Editing a nanobody against a plant RING domain

At the centre of this site sat a leucine, carried on a loop between a cysteine and an aspartate, so that a greasy side chain lay right beside a negative charge. It belonged to the target, a RING-type domain-containing protein from flowering plants (Mesangiospermae).

The target sequence: MLLSVFLALFLPCAGKGLSAAELSKLPEVAAKELPMGNECAVCLDDIEPEQIARRIPVCNHGFHIECADRWLAKHPFCPVCRGKIDRERLVVDPDGGDGEDSPV

The starting nanobody: QVQLQESGGGLVQAGGSLRLSCAASGSISSINNAGWYRQAPGKEREFVAAIFTSGSTIYADSVKGRFTISRDNAKNTVYLQMNSLKPEDTAVYYCAVAVRRSGIQLYWGQGTQVTVSS

Predicted structure:
């Protein structure tokens, strides 16, 4: 809780995290498919098995979409292991530019 | 209406052990999921460990194999057993407890200081 809401009051972290475009490139998977389990360490709540969750590519930890995105917008590293998100591996040339009409 | 009482912090030599406790009281019949976080001076708060009602546990890489989170549901208490302590474990340790009211609400303790001397 203090990680996302109260950090907005201290805006010194602004601009260090992932952009909205970068966040949208992170894997989204059903929580039941998360390799590291479906418990969110940001909010200390389970992620429902069929709920779409955010998976961190380098460490495979999973979180609620909202929990992960609020954290990563300010901190470009996993909330659990602090593994840094490699922005270059987020593919600056994403599949979304390949002419698919859907956001997927 | 939920109050968290942390205890067990203190000064310990490197290689030593401490056991932190976090007792929940007030308008609560039982704690839900719980965790421990820590913050060293001049650093951001970081995750240490969590325990879920399923019995699942999650640990930060820096503490795996040295720290063990556990709980006693009858006492509404969460524990953090800290072994093989290192100077870099020096921080204020905060307990966090999830309570379901109208959604998930996190409650935080006031923190307990752990100081590991070399």

Every structure and outcome here came from computer prediction, and nothing was measured in an assay. Numbering ran sequentially along each chain, with no antibody scheme.

That leucine was the target's L44, and the nanobody's N33, F52 and L106 rested against it. The nanobody's R100 paired with the neighbouring D45, while its framework reached the target's A41, H75, V80, C81 and R82. Each candidate was compared with the parent sequence, the best design up to that point. Edits always refer to the nanobody.

1. In silico, F52Y/I58F/L106A lowered affinity sharply. In the parent, F52 of CDR2 lay against the target's E39, L44 and D45, I58 against E39 and V80, and L106 of CDR3 against C43 and L44. The candidate found no reliable docking position, so the edits could not be told apart.

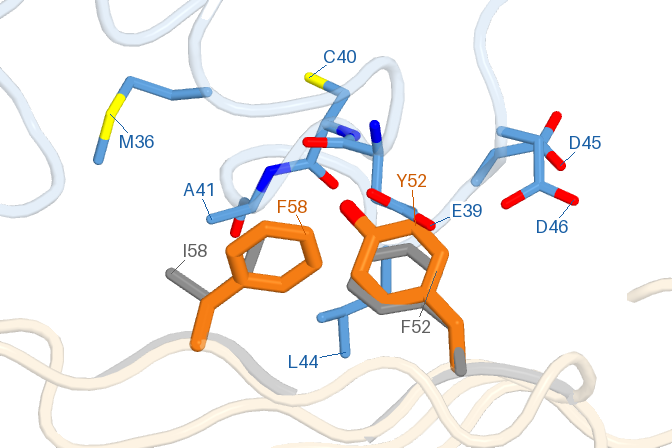
F52Y and I58F laid onto the earlier pose near target E39, L44 and D45, with old side chains gray, new ones orange and target residues blue. Each close-up shows one of several predicted models, with close polar atoms joined by dashes; the text goes by what most predictions agree on, which may be fewer bonds.

2. Once G35L/F52Y/I58L was introduced, the nanobody became a much weaker predicted binder. G35 in CDR1 had only grazed the target's L44, and a leucine there may have lacked room. But both CDR2 contacts changed too, and no dependable complex emerged.

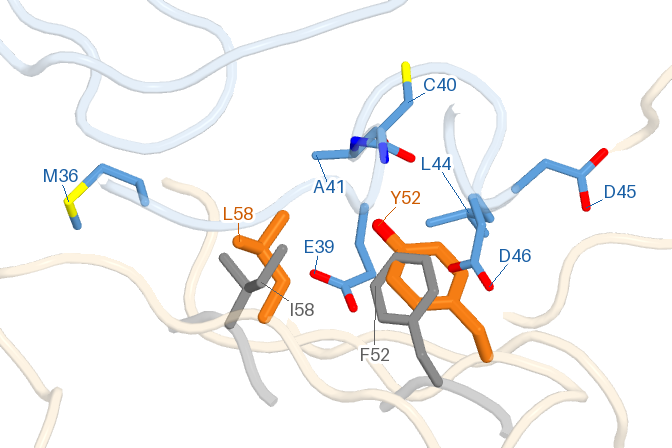
F52Y and I58L beside target E39, L44 and D45.

3. With A34F/A96F, the modelled binder held the target far less tightly. Both alanines, in CDR1 and CDR3, had just brushed the target's L44. The placement became uncertain, perhaps because the rings crowded the nanobody's own fold.

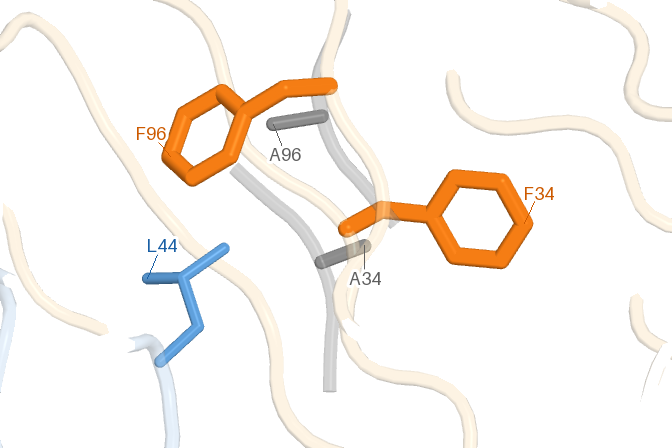
A96F and A34F near target L44.

4. When it came to I58V, predicted binding got worse. Isoleucine had leaned on the target's E39 and V80, and valine yielded no trustworthy pose. This edit stood alone and removed a single carbon, suggesting that reach mattered here.

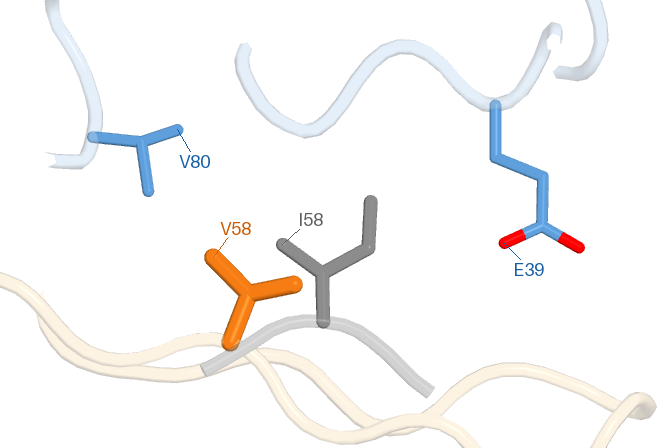
I58V with target E39 and V80.

5. In silico, F52L/L106F cut affinity steeply. This swapped an aromatic and an aliphatic side chain, both of which had touched the target's L44. The surface stayed hydrophobic, yet the complex no longer settled, hinting that shape counted too.

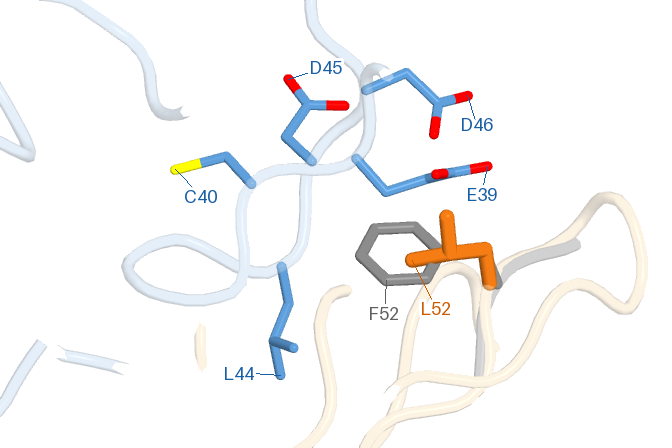
F52L laid onto the earlier pose, near target E39, L44 and D45.

6. Once R100G/S102R/Q105P was introduced in CDR3, the nanobody became a tighter binder in the model. Position 100 gave up its salt bridge to the target's D45, the new R102 only skimmed D45, and P105 made no lasting contact. These contacts did not explain the gain, though glycine and proline may have reshaped the loop. This became the parent sequence.

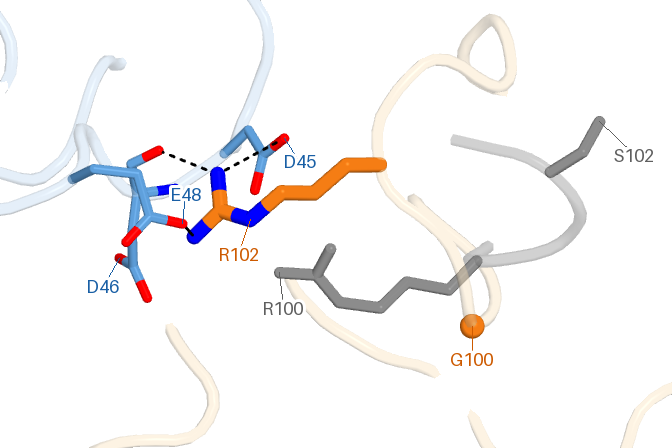
S102R and R100G near target D45, D46 and E48, with the old binder laid onto the new pose.

7. With A34V/F52Y, the binder was predicted to bind less tightly. V34 grazed the target's L44, as alanine had. Y52 kept the phenylalanine's contacts and added a hydrogen bond to the target's C40 backbone. That bond did not rescue the candidate, possibly because burying a hydroxyl has its own cost.

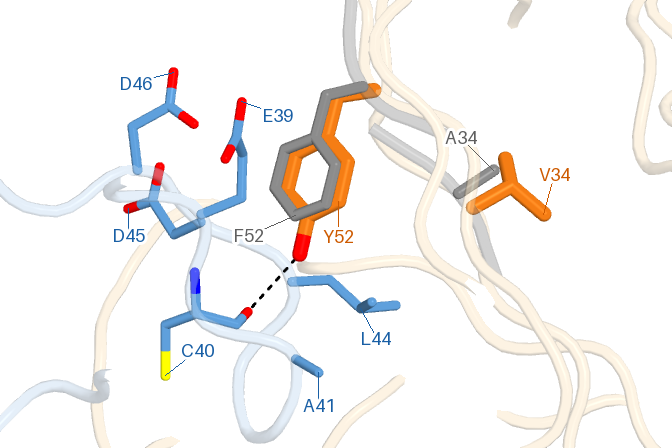
F52Y and A34V near target E39, C40, L44 and D45.

8. As for A34V/L106A, computed binding got better. V34 still only brushed the target's L44, and A106 let go of C43 and L44. Elsewhere, the nanobody's A98 settled on L44, S56 on E39 and R102 on C67. Trimming position 106 may have let CDR3 reseat, although neither edit was tested alone. Both were carried forward.

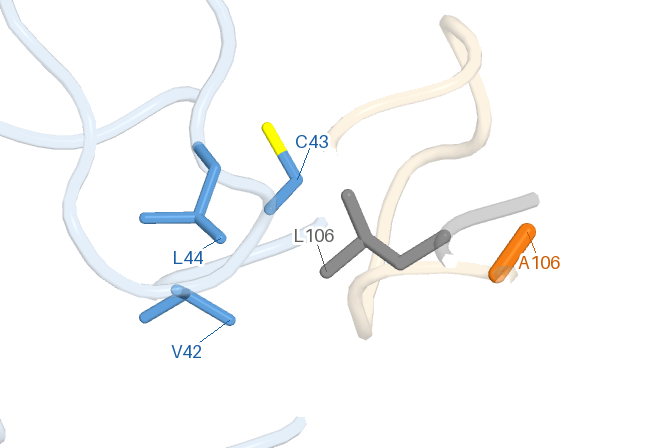
L106A beside target V42, C43 and L44.

9. In silico, V34Y/I58A brought a large drop in affinity. Y34 gained nothing on the target's L44, while A58 lost hold of E39 and V80. The nanobody's R102 also lost a salt bridge to D45 and its contact with H64. The result fitted a need for reach at position 58, though the tyrosine may have contributed.

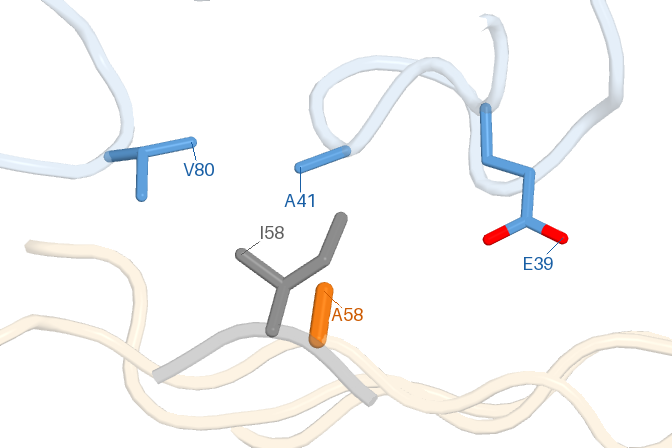
I58A with target E39, A41 and V80.

10. Once G35Y/F52Y was introduced, the nanobody became a far weaker predicted binder, with no convincing pose. Y52 had still docked in candidate 7, so suspicion fell on the ring replacing G35, close to the target's L44.

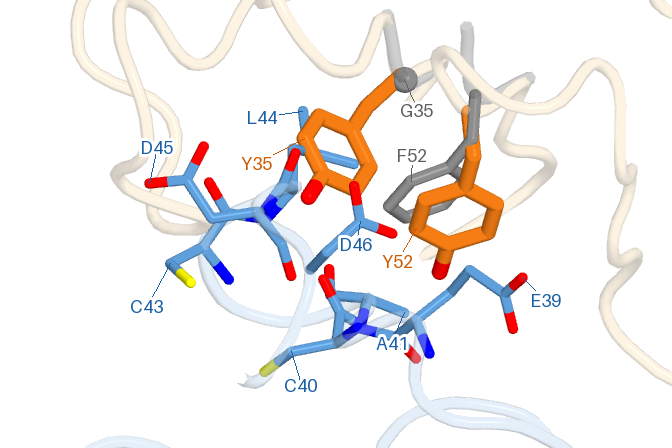
F52Y and G35Y laid onto the earlier pose, near target E39, C43, L44 and D45.

11. With A96S/R101K/I104E, the modelled binder held on less tightly. S96 and K101 kept their predecessors' faint contacts, with the target's L44 and with C43 and D45 respectively. E104 lost isoleucine's light touch on V42 and C43. An extra acid may have suited this already acidic target loop poorly.

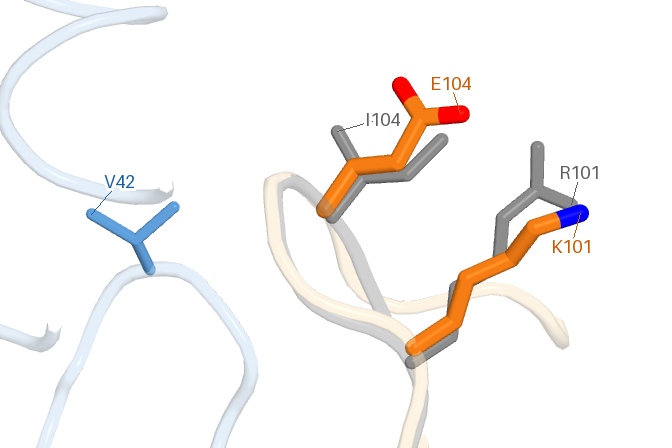
R101K and I104E with target V42.

12. Turning to S56R/V99R, predicted binding got worse. In CDR2, serine had hydrogen-bonded to the target's E39; arginine formed a salt bridge there and reached the M36 backbone. R99 brushed D45, but the nanobody's F52 slipped off that residue. The new charge pair may have come at the price of CDR2's fit.

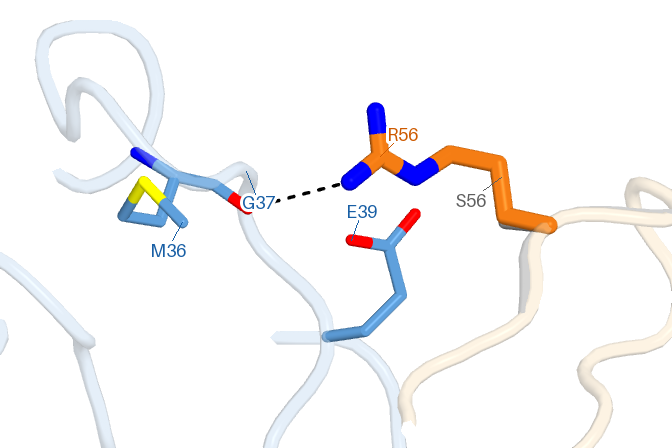
S56R near target M36, G37 and E39, with the old binder laid onto the new pose.

13. In silico, I104T left affinity about where it was. Threonine grazed the target's V42 and C43 just as isoleucine had, suggesting that this edge position did not need a fully hydrophobic side chain. The parent sequence stayed.

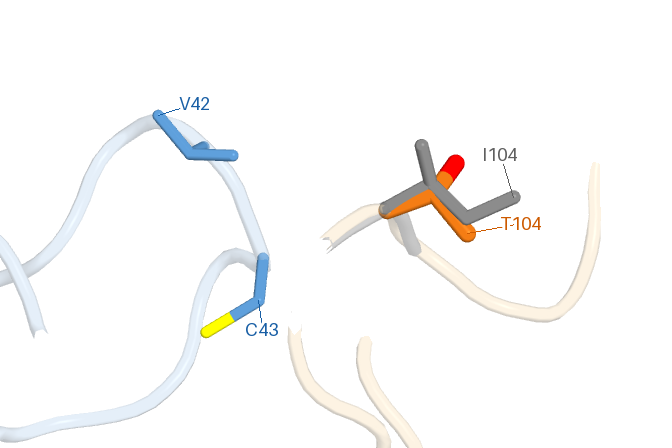
I104T beside target V42 and C43.

14. Once A98G was introduced, the nanobody became a tighter predicted binder. Alanine had pressed on the target's L44; glycine lay lightly along C43, L44 and D45, and the framework's Y37 now met L44. Losing the methyl probably let the CDR3 backbone fit the target loop better. This became the parent sequence.

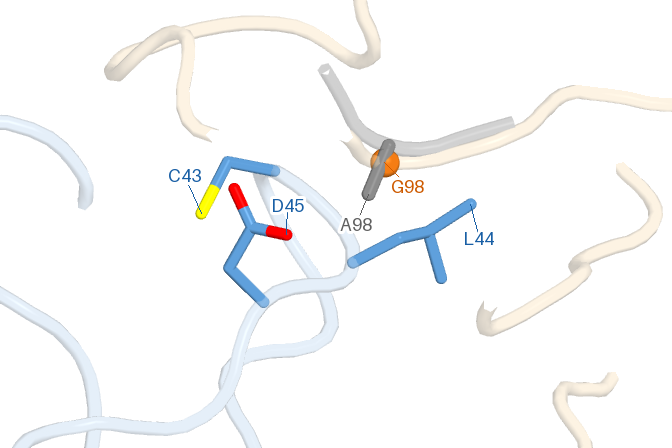
A98G against target C43, L44 and D45.

15. With V99R/I104T, the binder gripped more tightly in the model. Position 99 hydrogen-bonded through its backbone to the target's D45 before and after, and T104 still skimmed V42 and C43. The nanobody's R102 gained a backbone hydrogen bond with R70. Since I104T had been neutral on the previous parent, arginine near the acidic loop was the likelier contributor. Both edits were kept.

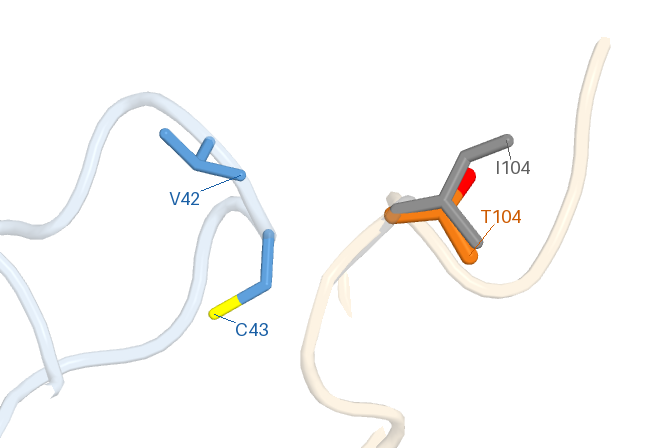
I104T next to target V42 and C43.

16. When it came to F52L, computed binding got much worse. Phenylalanine had spanned the target's E39, L44 and D45, and with leucine no credible complex formed. This lone edit suggested that the broad, flat ring supported the whole arrangement.

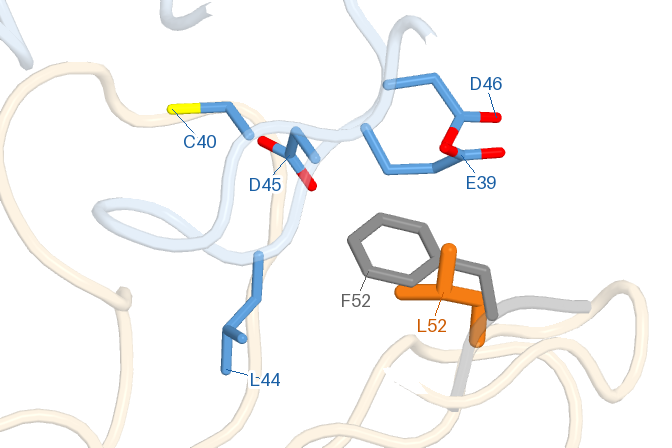
F52L near target E39, L44 and D45.

17. In silico, I58F/T104I reduced affinity greatly. F58 left the target's V80 for E39 and H61, while I104 changed little locally. The nanobody's Y37 came off L44, F52 off D45 and S56 off E39. Given the earlier tolerance at position 104, the bulky ring was the probable cause.

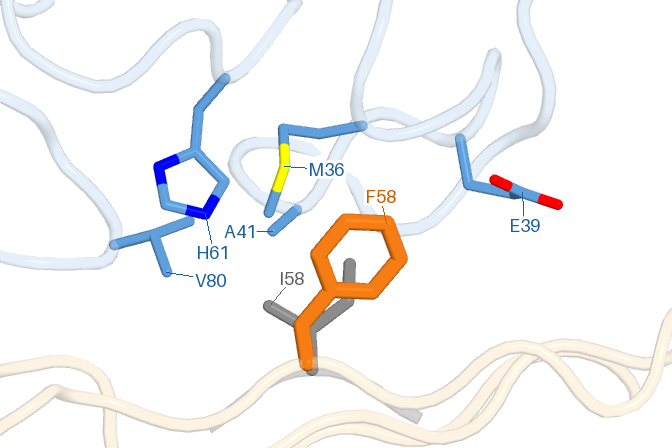
I58F among target E39, H61 and V80.

18. Once G98D was introduced, the nanobody became a much weaker binder in the prediction. D98 only brushed the target's C43 and L44, the pose shifted, and the backbones of the nanobody's R99 and G100 lost their hydrogen bonds to D45. Both crowding and repulsion between the aspartates were plausible.

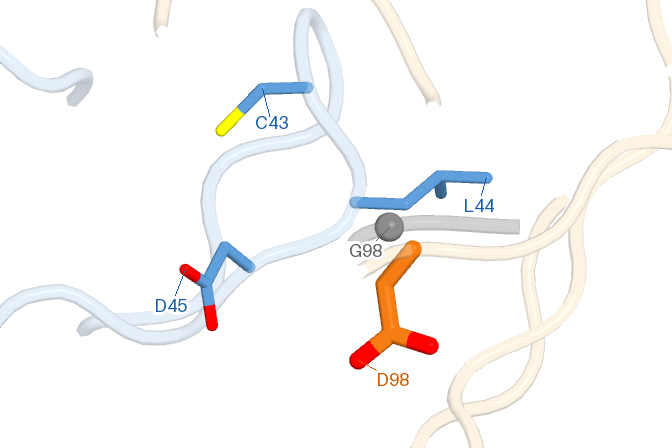
G98D near target C43, L44 and D45.

19. With G98Y/T104S, the binder was expected to bind far less tightly. Y98 pressed on the target's C43, L44 and D45, while S104 lost touch with V42 and C43. The nanobody's R99 lost its backbone bond to D45, and R102 left C43 and E66. Added packing apparently could not repay a disturbed loop, though the serine may have shared the blame.

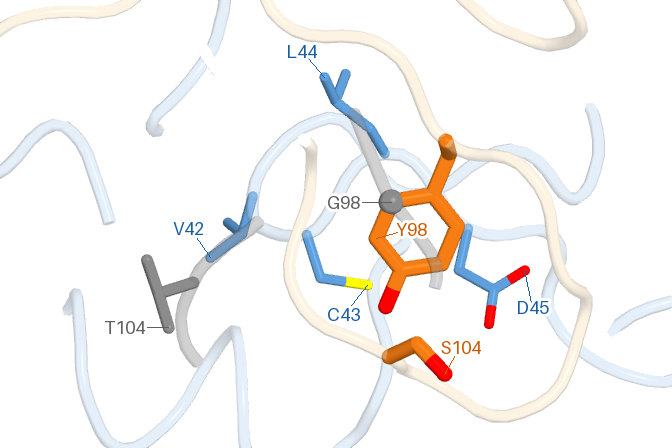
G98Y and T104S near target V42, C43, L44 and D45.

The best design overall was candidate 15, carrying A34V/A98G/V99R/R100G/S102R/I104T/Q105P/L106A. It was predicted to bind far better than the start, with a confidently modelled interface.

Its sequence: QVQLQESGGGLVQAGGSLRLSCAASGSISSINNVGWYRQAPGKEREFVAAIFTSGSTIYADSVKGRFTISRDNAKNTVYLQMNSLKPEDTAVYYCAVGRGRRGTPAYWGQGTQVTVSS

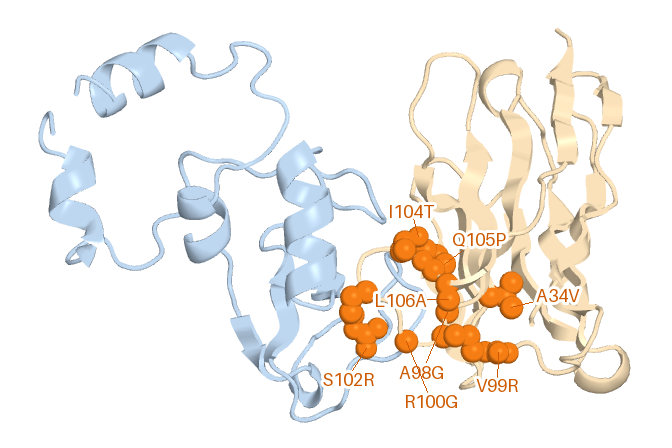
The whole final complex, with the target pale blue, the binder pale orange and the side chains that differ from the start as orange spheres.

So what did this target want? The predictions favored enclosing its L44 with the nanobody's N33, Y37, F52 and P105, with phenylalanine at 52 and isoleucine at 58 to meet the target's V80. They favored glycine at 98, followed by R99 and G100 offering their backbones to the target's D45. The nanobody's R102 paired with that same aspartate and reached the target's H64, E66, C67 and R70.

Around this core, the nanobody's S56 hydrogen-bonded to the target's E39. Its framework, never edited, set F47 on A41 and V80, D61 on C81, and the acids E44 and E46 against the target's K16 and R82. Position 104 accepted threonine or isoleucine, and the best design had small residues at 34 and 106.

The predictions argued against resizing 52 or 58 and against any tested side chain at 98. Less firmly, since those edits came in groups, they disfavored bulk at 34, 35, 56 and 96 and an acid at 104. Room for the CDR3 backbone seemed to matter more than extra side-chain contact.